# Reading an antibody interface with acylphosphatase

The starting design is an antibody Fv that sits against acylphosphatase with loops from both its heavy chain (HC) and its light chain (LC).

Target: MSDRPCRRFRVTGRVQGVWFRASTRREAERLGLSGRAVNLADGSVEVVAAGPQAALDALAAWLRRGPPMARVESVDAEDHPDPGMQGFETG

Starting design: VH: QVQLVQSGAEVKKPGSSVKVSCKASGYISTNDILSWVRQAPGQGLEWIGGILPLIDLTNYNAKFQGRVTITVDKSTTTAYMELSSLRSEDTAVYFCARWTLPSPDGWAEVWGQGTTVTVSS VL: DIQMTQSPSSLSASVGDRVTITCKASQSINSNLAWYQQKPGKAPKFLIYAASSRASGVPDRFSGSGSGTDFTLTISSLQPEDFATYFCQQNDDDGYTFGQGTKLEIK

Predicted structure:
Amino acid sequence: MSDRPCRRFRVTGRVQGVWFRASTRREAERLGLSGRAVNLADGSVEVVAAGPQAALDALAAWLRRGPPMARVESVDAEDHPDPGMQGFETG
Amino acid sequence: QVQLVQSGAEVKKPGSSVKVSCKASGYISTNDILSWVRQAPGQGLEWIGGILPLIDLTNYNAKFQGRVTITVDKSTTTAYMELSSLRSEDTAVYFCARWTLPSPDGWAEVWGQGTTVTVSS
Amino acid sequence: DIQMTQSPSSLSASVGDRVTITCKASQSINSNLAWYQQKPGKAPKFLIYAASSRASGVPDRFSGSGSGTDFTLTISSLQPEDFATYFCQQNDDDGYTFGQGTKLEIK
């Protein structure tokens, strides 16, 4: 049983309270990606996304910009085991 | 400097709908979140919902889900909030508000002047 | 839904006093909390964002603190113009829930 490509992104900056997670969900759905976006206690956003490599690359590029009210300082990406999520959630 | 100018006071009967407008003067950005907040007489603030026009993303307070629609006409820089199935407890001042990108001085916000909606038989 | 509870509902204080208003969230909202000031007949005014950052033009006597579920607005030396109602607001879930408000009266 093969896993889909999956990446974990850690997004830092002014990224909470600016509709970052909701905007990421919208973009991930547009790209056909499954996963989650979660606010972390240190003020960053964790994004785990699974799907085609091209869609993951597009999401990575989008995360560097973020929604208009965000100020993204960094996006760190790493390979991640596919948690098997269907759809895209925020938390 | 942007100002938000809202439509005038409305008197409505129960069961009807109201549509309040909020027009931006000067610079308008589809990059900003535009929210609607109401305040019943002698009561606190209640968020109704908001829109991020750039990606046409709306979020509504669950209390109003199904009765409210928030839209933006980008060509006229005007936002609208329509609330249906009005009841007397919907009597309030309705504000639009816009938050803009953080600046070196922090966030900037602009509020409309408020629109009084009175629902009475 | 995230519920926001403010304490006290009202208080009276004298010019020069240090005033503390608290806000408790029903679940962790990290630091995604704002404070607003509203004077009678006026739209609310943004004071504090991200729990502790002052908005542009807000005097240094206003400070915010806290994270998780417990938050505090402090006015270090109360001035006559600080008579108002103060609201906390969470924005952690990309919605905005206000506390019920705290009316500050100047003795």

The HC packs around target residues W19, P68 and M69, while the LC hydrogen-bonds to Q16, W19, R21 and N39. Residues without a chain label belong to the target, and numbering is sequential along each chain. All structures and outcomes here are computed predictions, and none has been measured.

## CDR-H3 and the loop around G17

Q: Were the binder to carry HC W107->E, how would it fare against the starting design?

A: Likely on par. The tryptophan rests on V18 and M69, whereas glutamate finds no lasting partner. HC L101 gains contact with G17, which may compensate. The starting design remains the current lead.

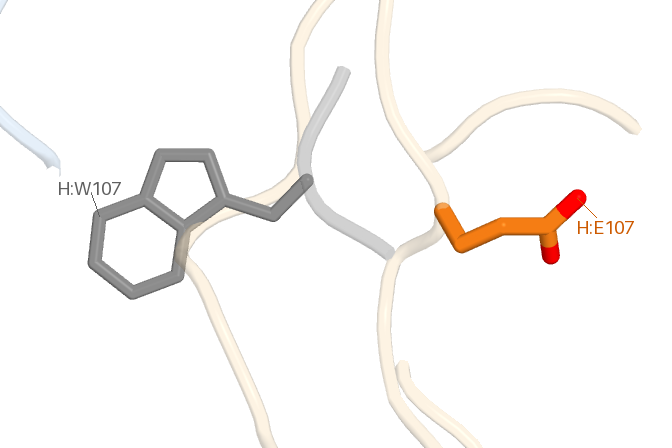
HC W107->E, with no target residue near enough to draw; close-ups show old side chains in gray, new ones in orange and target residues in blue. Each close-up shows one of several predicted models, with close polar atoms joined by dashes; the text follows the consensus of the predictions, so the two can differ.

Q: True or false: HC L101->V + LC N91->Y would favor binding?

A: True, as modelled, and this mutant becomes the current lead. HC V101 packs against R14 where leucine only grazed M69, and LC Y91 settles on G17, which asparagine hardly reached. LC D92 also gains a salt bridge to R21. Glycine's exposed backbone may suit a flat ring, but neither mutation can be credited alone.

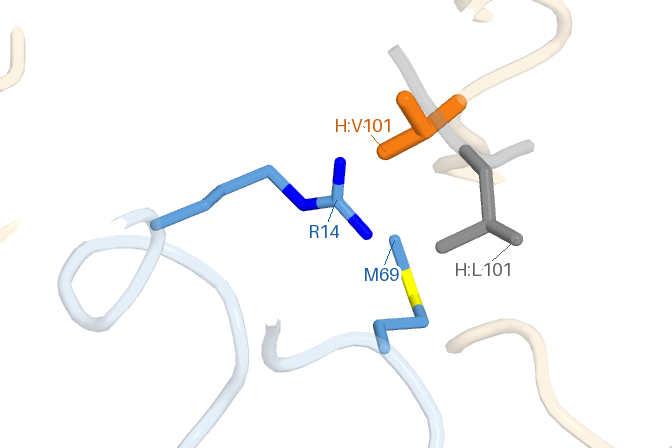
HC L101->V beside R14 and M69.

## The light-chain loops and the helix around R21

Q: Is the interaction likely to be reinforced by HC L57->Y + HC P104->E + LC N30->D + LC D92->Y?

A: No, likely undermined severely. LC Y92 keeps the backbone hydrogen bonds but has no charge to pair with R21. LC D30 loses asparagine's bonds to the N39 and A41 backbone, and HC E104 loses a backbone bond to R71. HC Y57 still covers W19 and A22 but leaves R26.

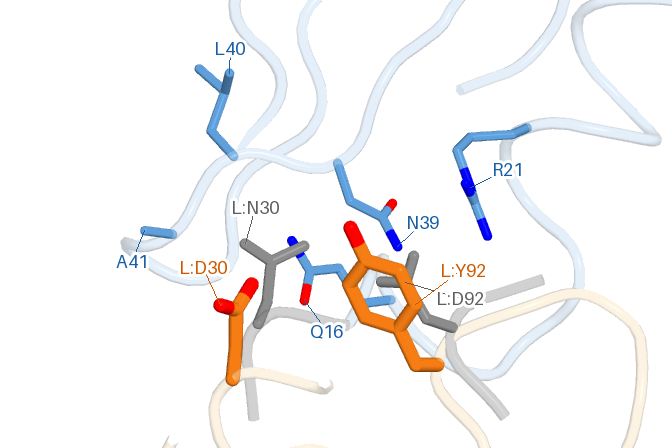
LC D92->Y + LC N30->D among Q16, R21, N39, L40 and A41.

Q: Does the HC L57->W + HC W99->T + HC W107->S + LC Y91->T mutant retain less affinity than the current lead?

A: Yes, it is predicted to retain far less. HC W57 touches the same residues as leucine, so the cost may lie with the shrunken side chains. HC T99 drops a hydrogen bond to G17, LC T91 scarcely reaches that glycine, and HC S107 leaves R14, G17, V18 and M69.

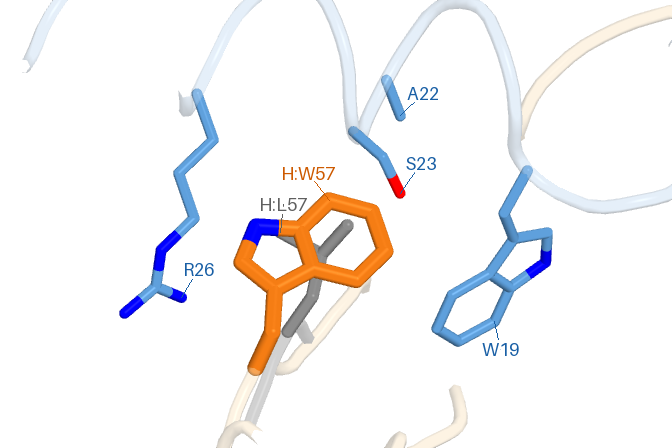
HC L57->W beside W19, A22, S23 and R26.

Q: How does LC N30->L + LC Y91->F compare with the current lead?

A: It probably underperforms by a wide margin. LC F91 still lies on G17, while LC L30 trades backbone hydrogen bonds at N39 and A41 for packing along that stretch. The salt bridges to R21 and R71 vanish too. This edge may prefer a polar partner.

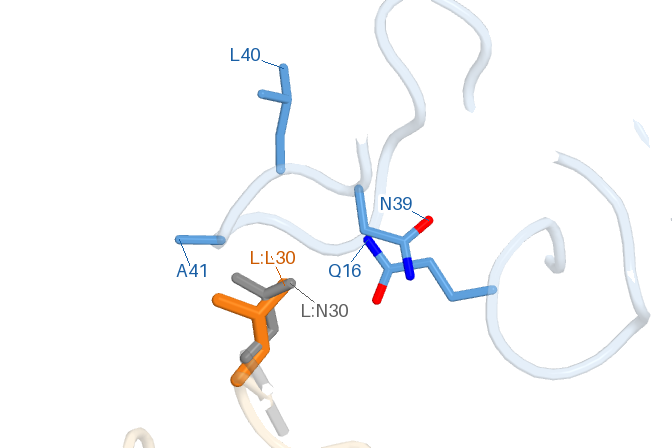
LC N30->L beside Q16, N39, L40 and A41.

Q: Up, down, or flat: binding after LC D92->R + LC D94->P?

A: Down, by prediction. LC R92 puts a positive charge near R21, plausibly turning attraction into repulsion, although LC D93 takes over the salt bridge. LC P94 keeps contact with W19 but loses A22.

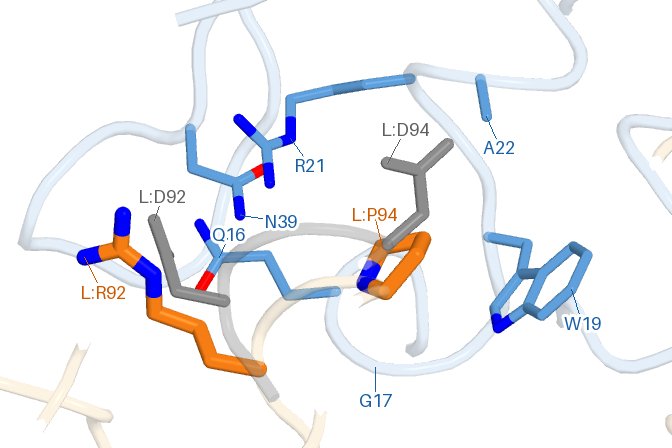
LC D92->R + LC D94->P near G17, W19, R21, A22 and N39.

## The heavy chain at P68 and M69

Q: Were the binder to carry HC T100->F, how would it fare?

A: Likely worse than the current lead. Either side chain merely brushes M69. Elsewhere, HC I33 leaves V18 and HC W107 leaves R14, suggesting that the bulky ring disturbs its neighbours without adding a useful contact itself.

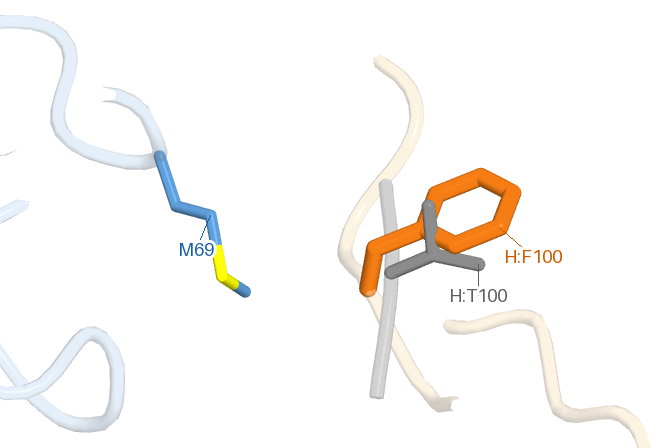
HC T100->F with M69.

Q: True or false: HC L52->I would favor binding?

A: True, by prediction, and the mutation joins the current lead. Both isomers pack against W19 and P68. HC L57 gains S23, while HC D105 loses its salt bridge to R71. Branching nearer the backbone may fit this hydrophobic patch better, though the contacts do not settle why.

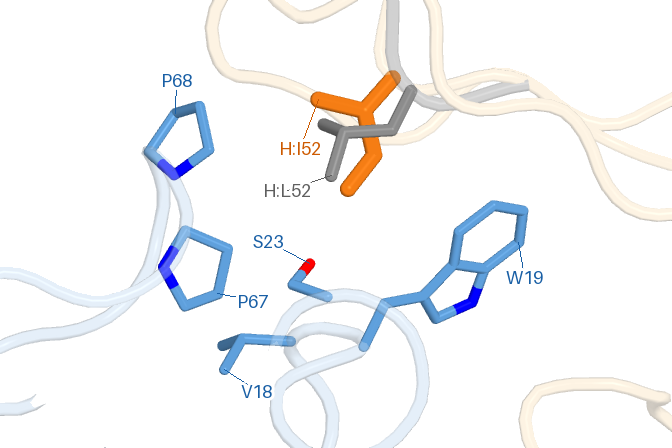
HC L52->I among V18, W19, S23, P67 and P68.

## Around Q16, W19 and A41

Q: Is the interaction likely to be reinforced by LC N32->S + LC D94->L?

A: No, likely undermined. The shorter LC S32 loses the hydrogen bond to Q16. LC L94 stays on A22 but exchanges W19 for target T90, and HC W99 and HC W107 both let go of G17.

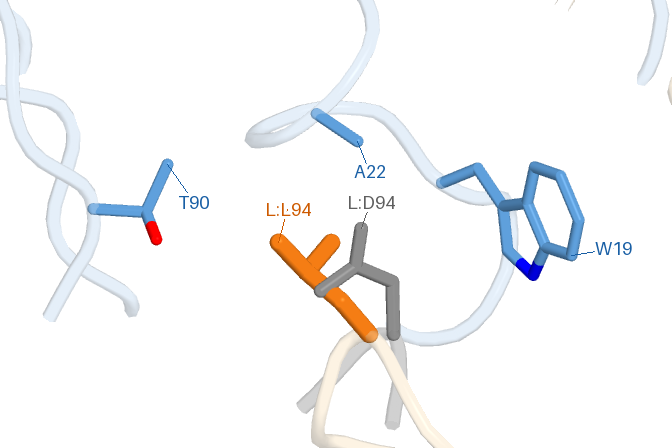
LC D94->L with target W19, A22 and T90.

Q: Does the HC P104->L + LC N30->D mutant retain less affinity than the current lead?

A: Yes, much less is expected. Neither residue at HC 104 holds the target steadily. LC D30 stays against A41 but loses the bond to its backbone, perhaps because aspartate lacks asparagine's hydrogen-bond donor. The salt bridge from LC D92 to R21 also breaks.

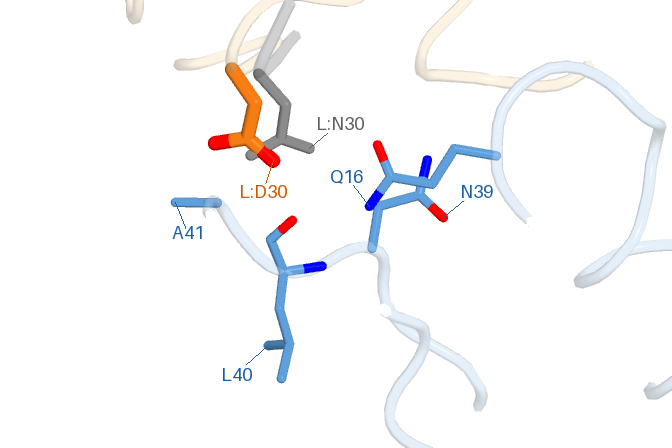
LC N30->D beside Q16, N39, L40 and A41.

Q: How does HC I52->Y + HC I55->D + HC P104->Q + LC D94->F compare with the current lead?

A: It probably underperforms badly. HC Y52 adds contacts with V18, P67 and M69, but HC D55 gives up packing on P68 and a backbone bond to R26, and HC D56 loses its R26 bond too. Bulk or charge may be displacing CDR-H2. LC F94 keeps aspartate's partners, and HC Q104 finds none.

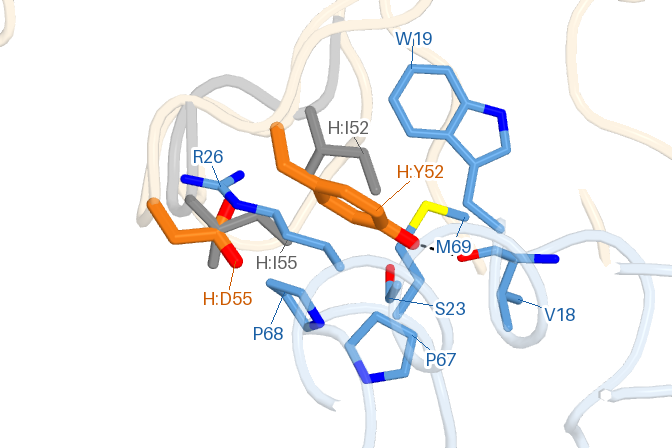
HC I52->Y + HC I55->D near V18, W19, R26, P67, P68 and M69.

## CDR-H3 and its neighbouring loops

Q: Up, down, or flat: binding after HC D32->P + HC T100->F + HC V101->P + HC W107->L?

A: Down, as computed. Both prolines gain packing on M69, and HC P101 adds V18, while HC F100 remains peripheral. HC L107 loses the tryptophan's contacts, HC I33 leaves M69, and HC W99 releases G17. These mixed changes single out no cause.

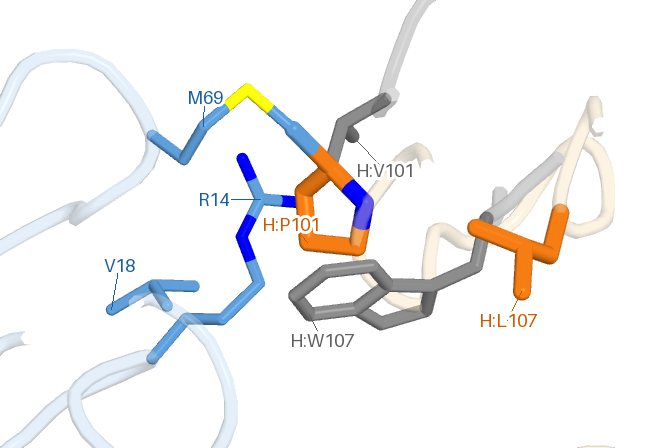
HC V101->P + HC W107->L with R14, V18 and M69.

Q: Were the binder to carry HC W107->D + LC D94->L, how would it fare?

A: Likely worse than the current lead. HC D107 replaces none of the tryptophan's packing, and LC L94 again leaves W19 for target T90. Both mutants containing this leucine fall behind, which casts suspicion on it without isolating it.

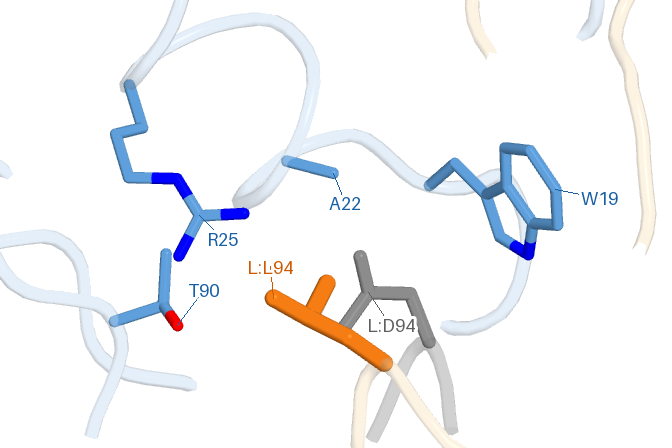
LC D94->L with target W19, A22, R25 and T90.

Q: True or false: HC P104->Y + LC N32->H would favor binding?

A: False; it is predicted to disfavor binding strongly. HC Y104 reaches R14 where proline had no steady partner, but HC V101 shifts from R14 to V18. LC H32 touches Q16 without asparagine's hydrogen bond. Losing that bond, or proline's restraint on the loop, could be responsible.

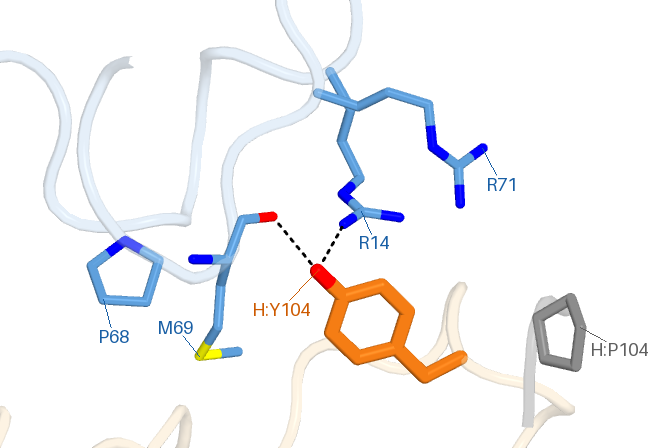
HC P104->Y with R14, P68, M69 and R71.

Q: Is the interaction likely to be reinforced by HC N31->K + HC I52->V + HC W99->R + HC W107->L?

A: Yes, likely reinforced, and all four mutations are kept. HC K31 retains P68, and HC V52 retains W19 and P68. HC R99 trades the G17 bond for packing on M69, which HC L107 only skims. HC P104 and HC D105 re-engage R71, so a resettled CDR-H3 may outweigh the lost tryptophan contacts, though no single mutation earns the credit.

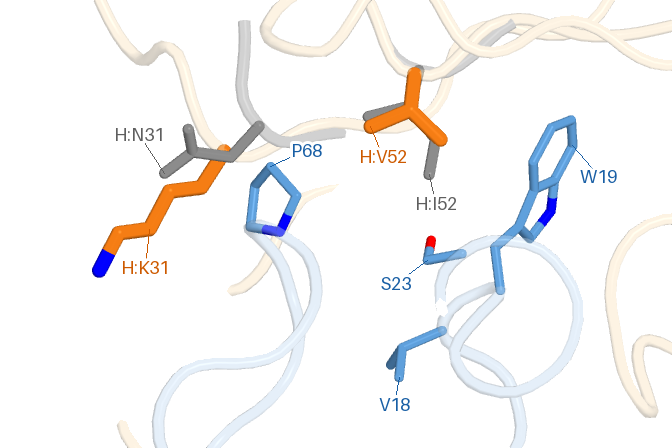
HC I52->V + HC N31->K with V18, W19, S23 and P68.

## The whole interface

The best design carries HC N31->K + HC L52->V + HC W99->R + HC L101->V + HC W107->L + LC N91->Y. It is predicted to bind far better than the start, with a confidently modelled interface.

Final design: VH: QVQLVQSGAEVKKPGSSVKVSCKASGYISTKDILSWVRQAPGQGLEWIGGIVPLIDLTNYNAKFQGRVTITVDKSTTTAYMELSSLRSEDTAVYFCARRTVPSPDGLAEVWGQGTTVTVSS VL: DIQMTQSPSSLSASVGDRVTITCKASQSINSNLAWYQQKPGKAPKFLIYAASSRASGVPDRFSGSGSGTDFTLTISSLQPEDFATYFCQQYDDDGYTFGQGTKLEIK

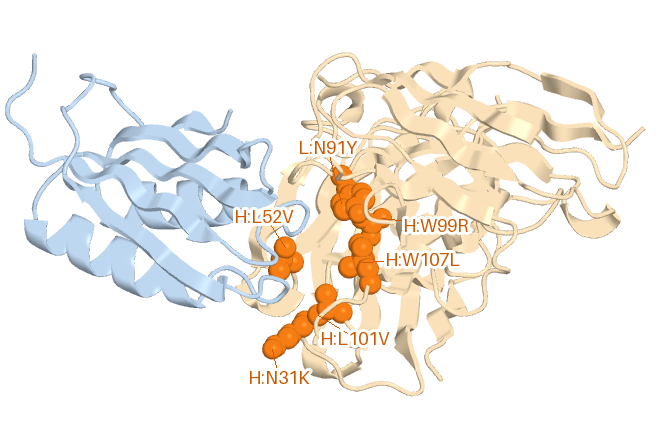
The final complex, with the target pale blue, the binder pale orange and side chains that differ from the start as orange spheres.

The predictions favor aliphatic side chains at HC 33, 52, 55 and 57 around W19, P68 and M69. At HC 52, isoleucine beats leucine, and the best design has the similarly branched valine. That design also places HC V101 against R14, HC R99 against M69, HC D105 beside R71 and LC Y91 over G17.

On the light chain, they favor polar partners: aspartate at LC 92 for R21, aspartate at LC 94 beside W19 and A22, and asparagines at LC 30 and 32 for Q16 and the backbone around L40. Every mutant replacing one of these, or HC P104, fares worse, although always alongside other mutations. Tryptophan at HC 107 appears dispensable in some settings.

The predictions argue against phenylalanine at HC 100 and, less directly, against a positive charge beside R21 or extra packing bought at the cost of the light chain's hydrogen bonds.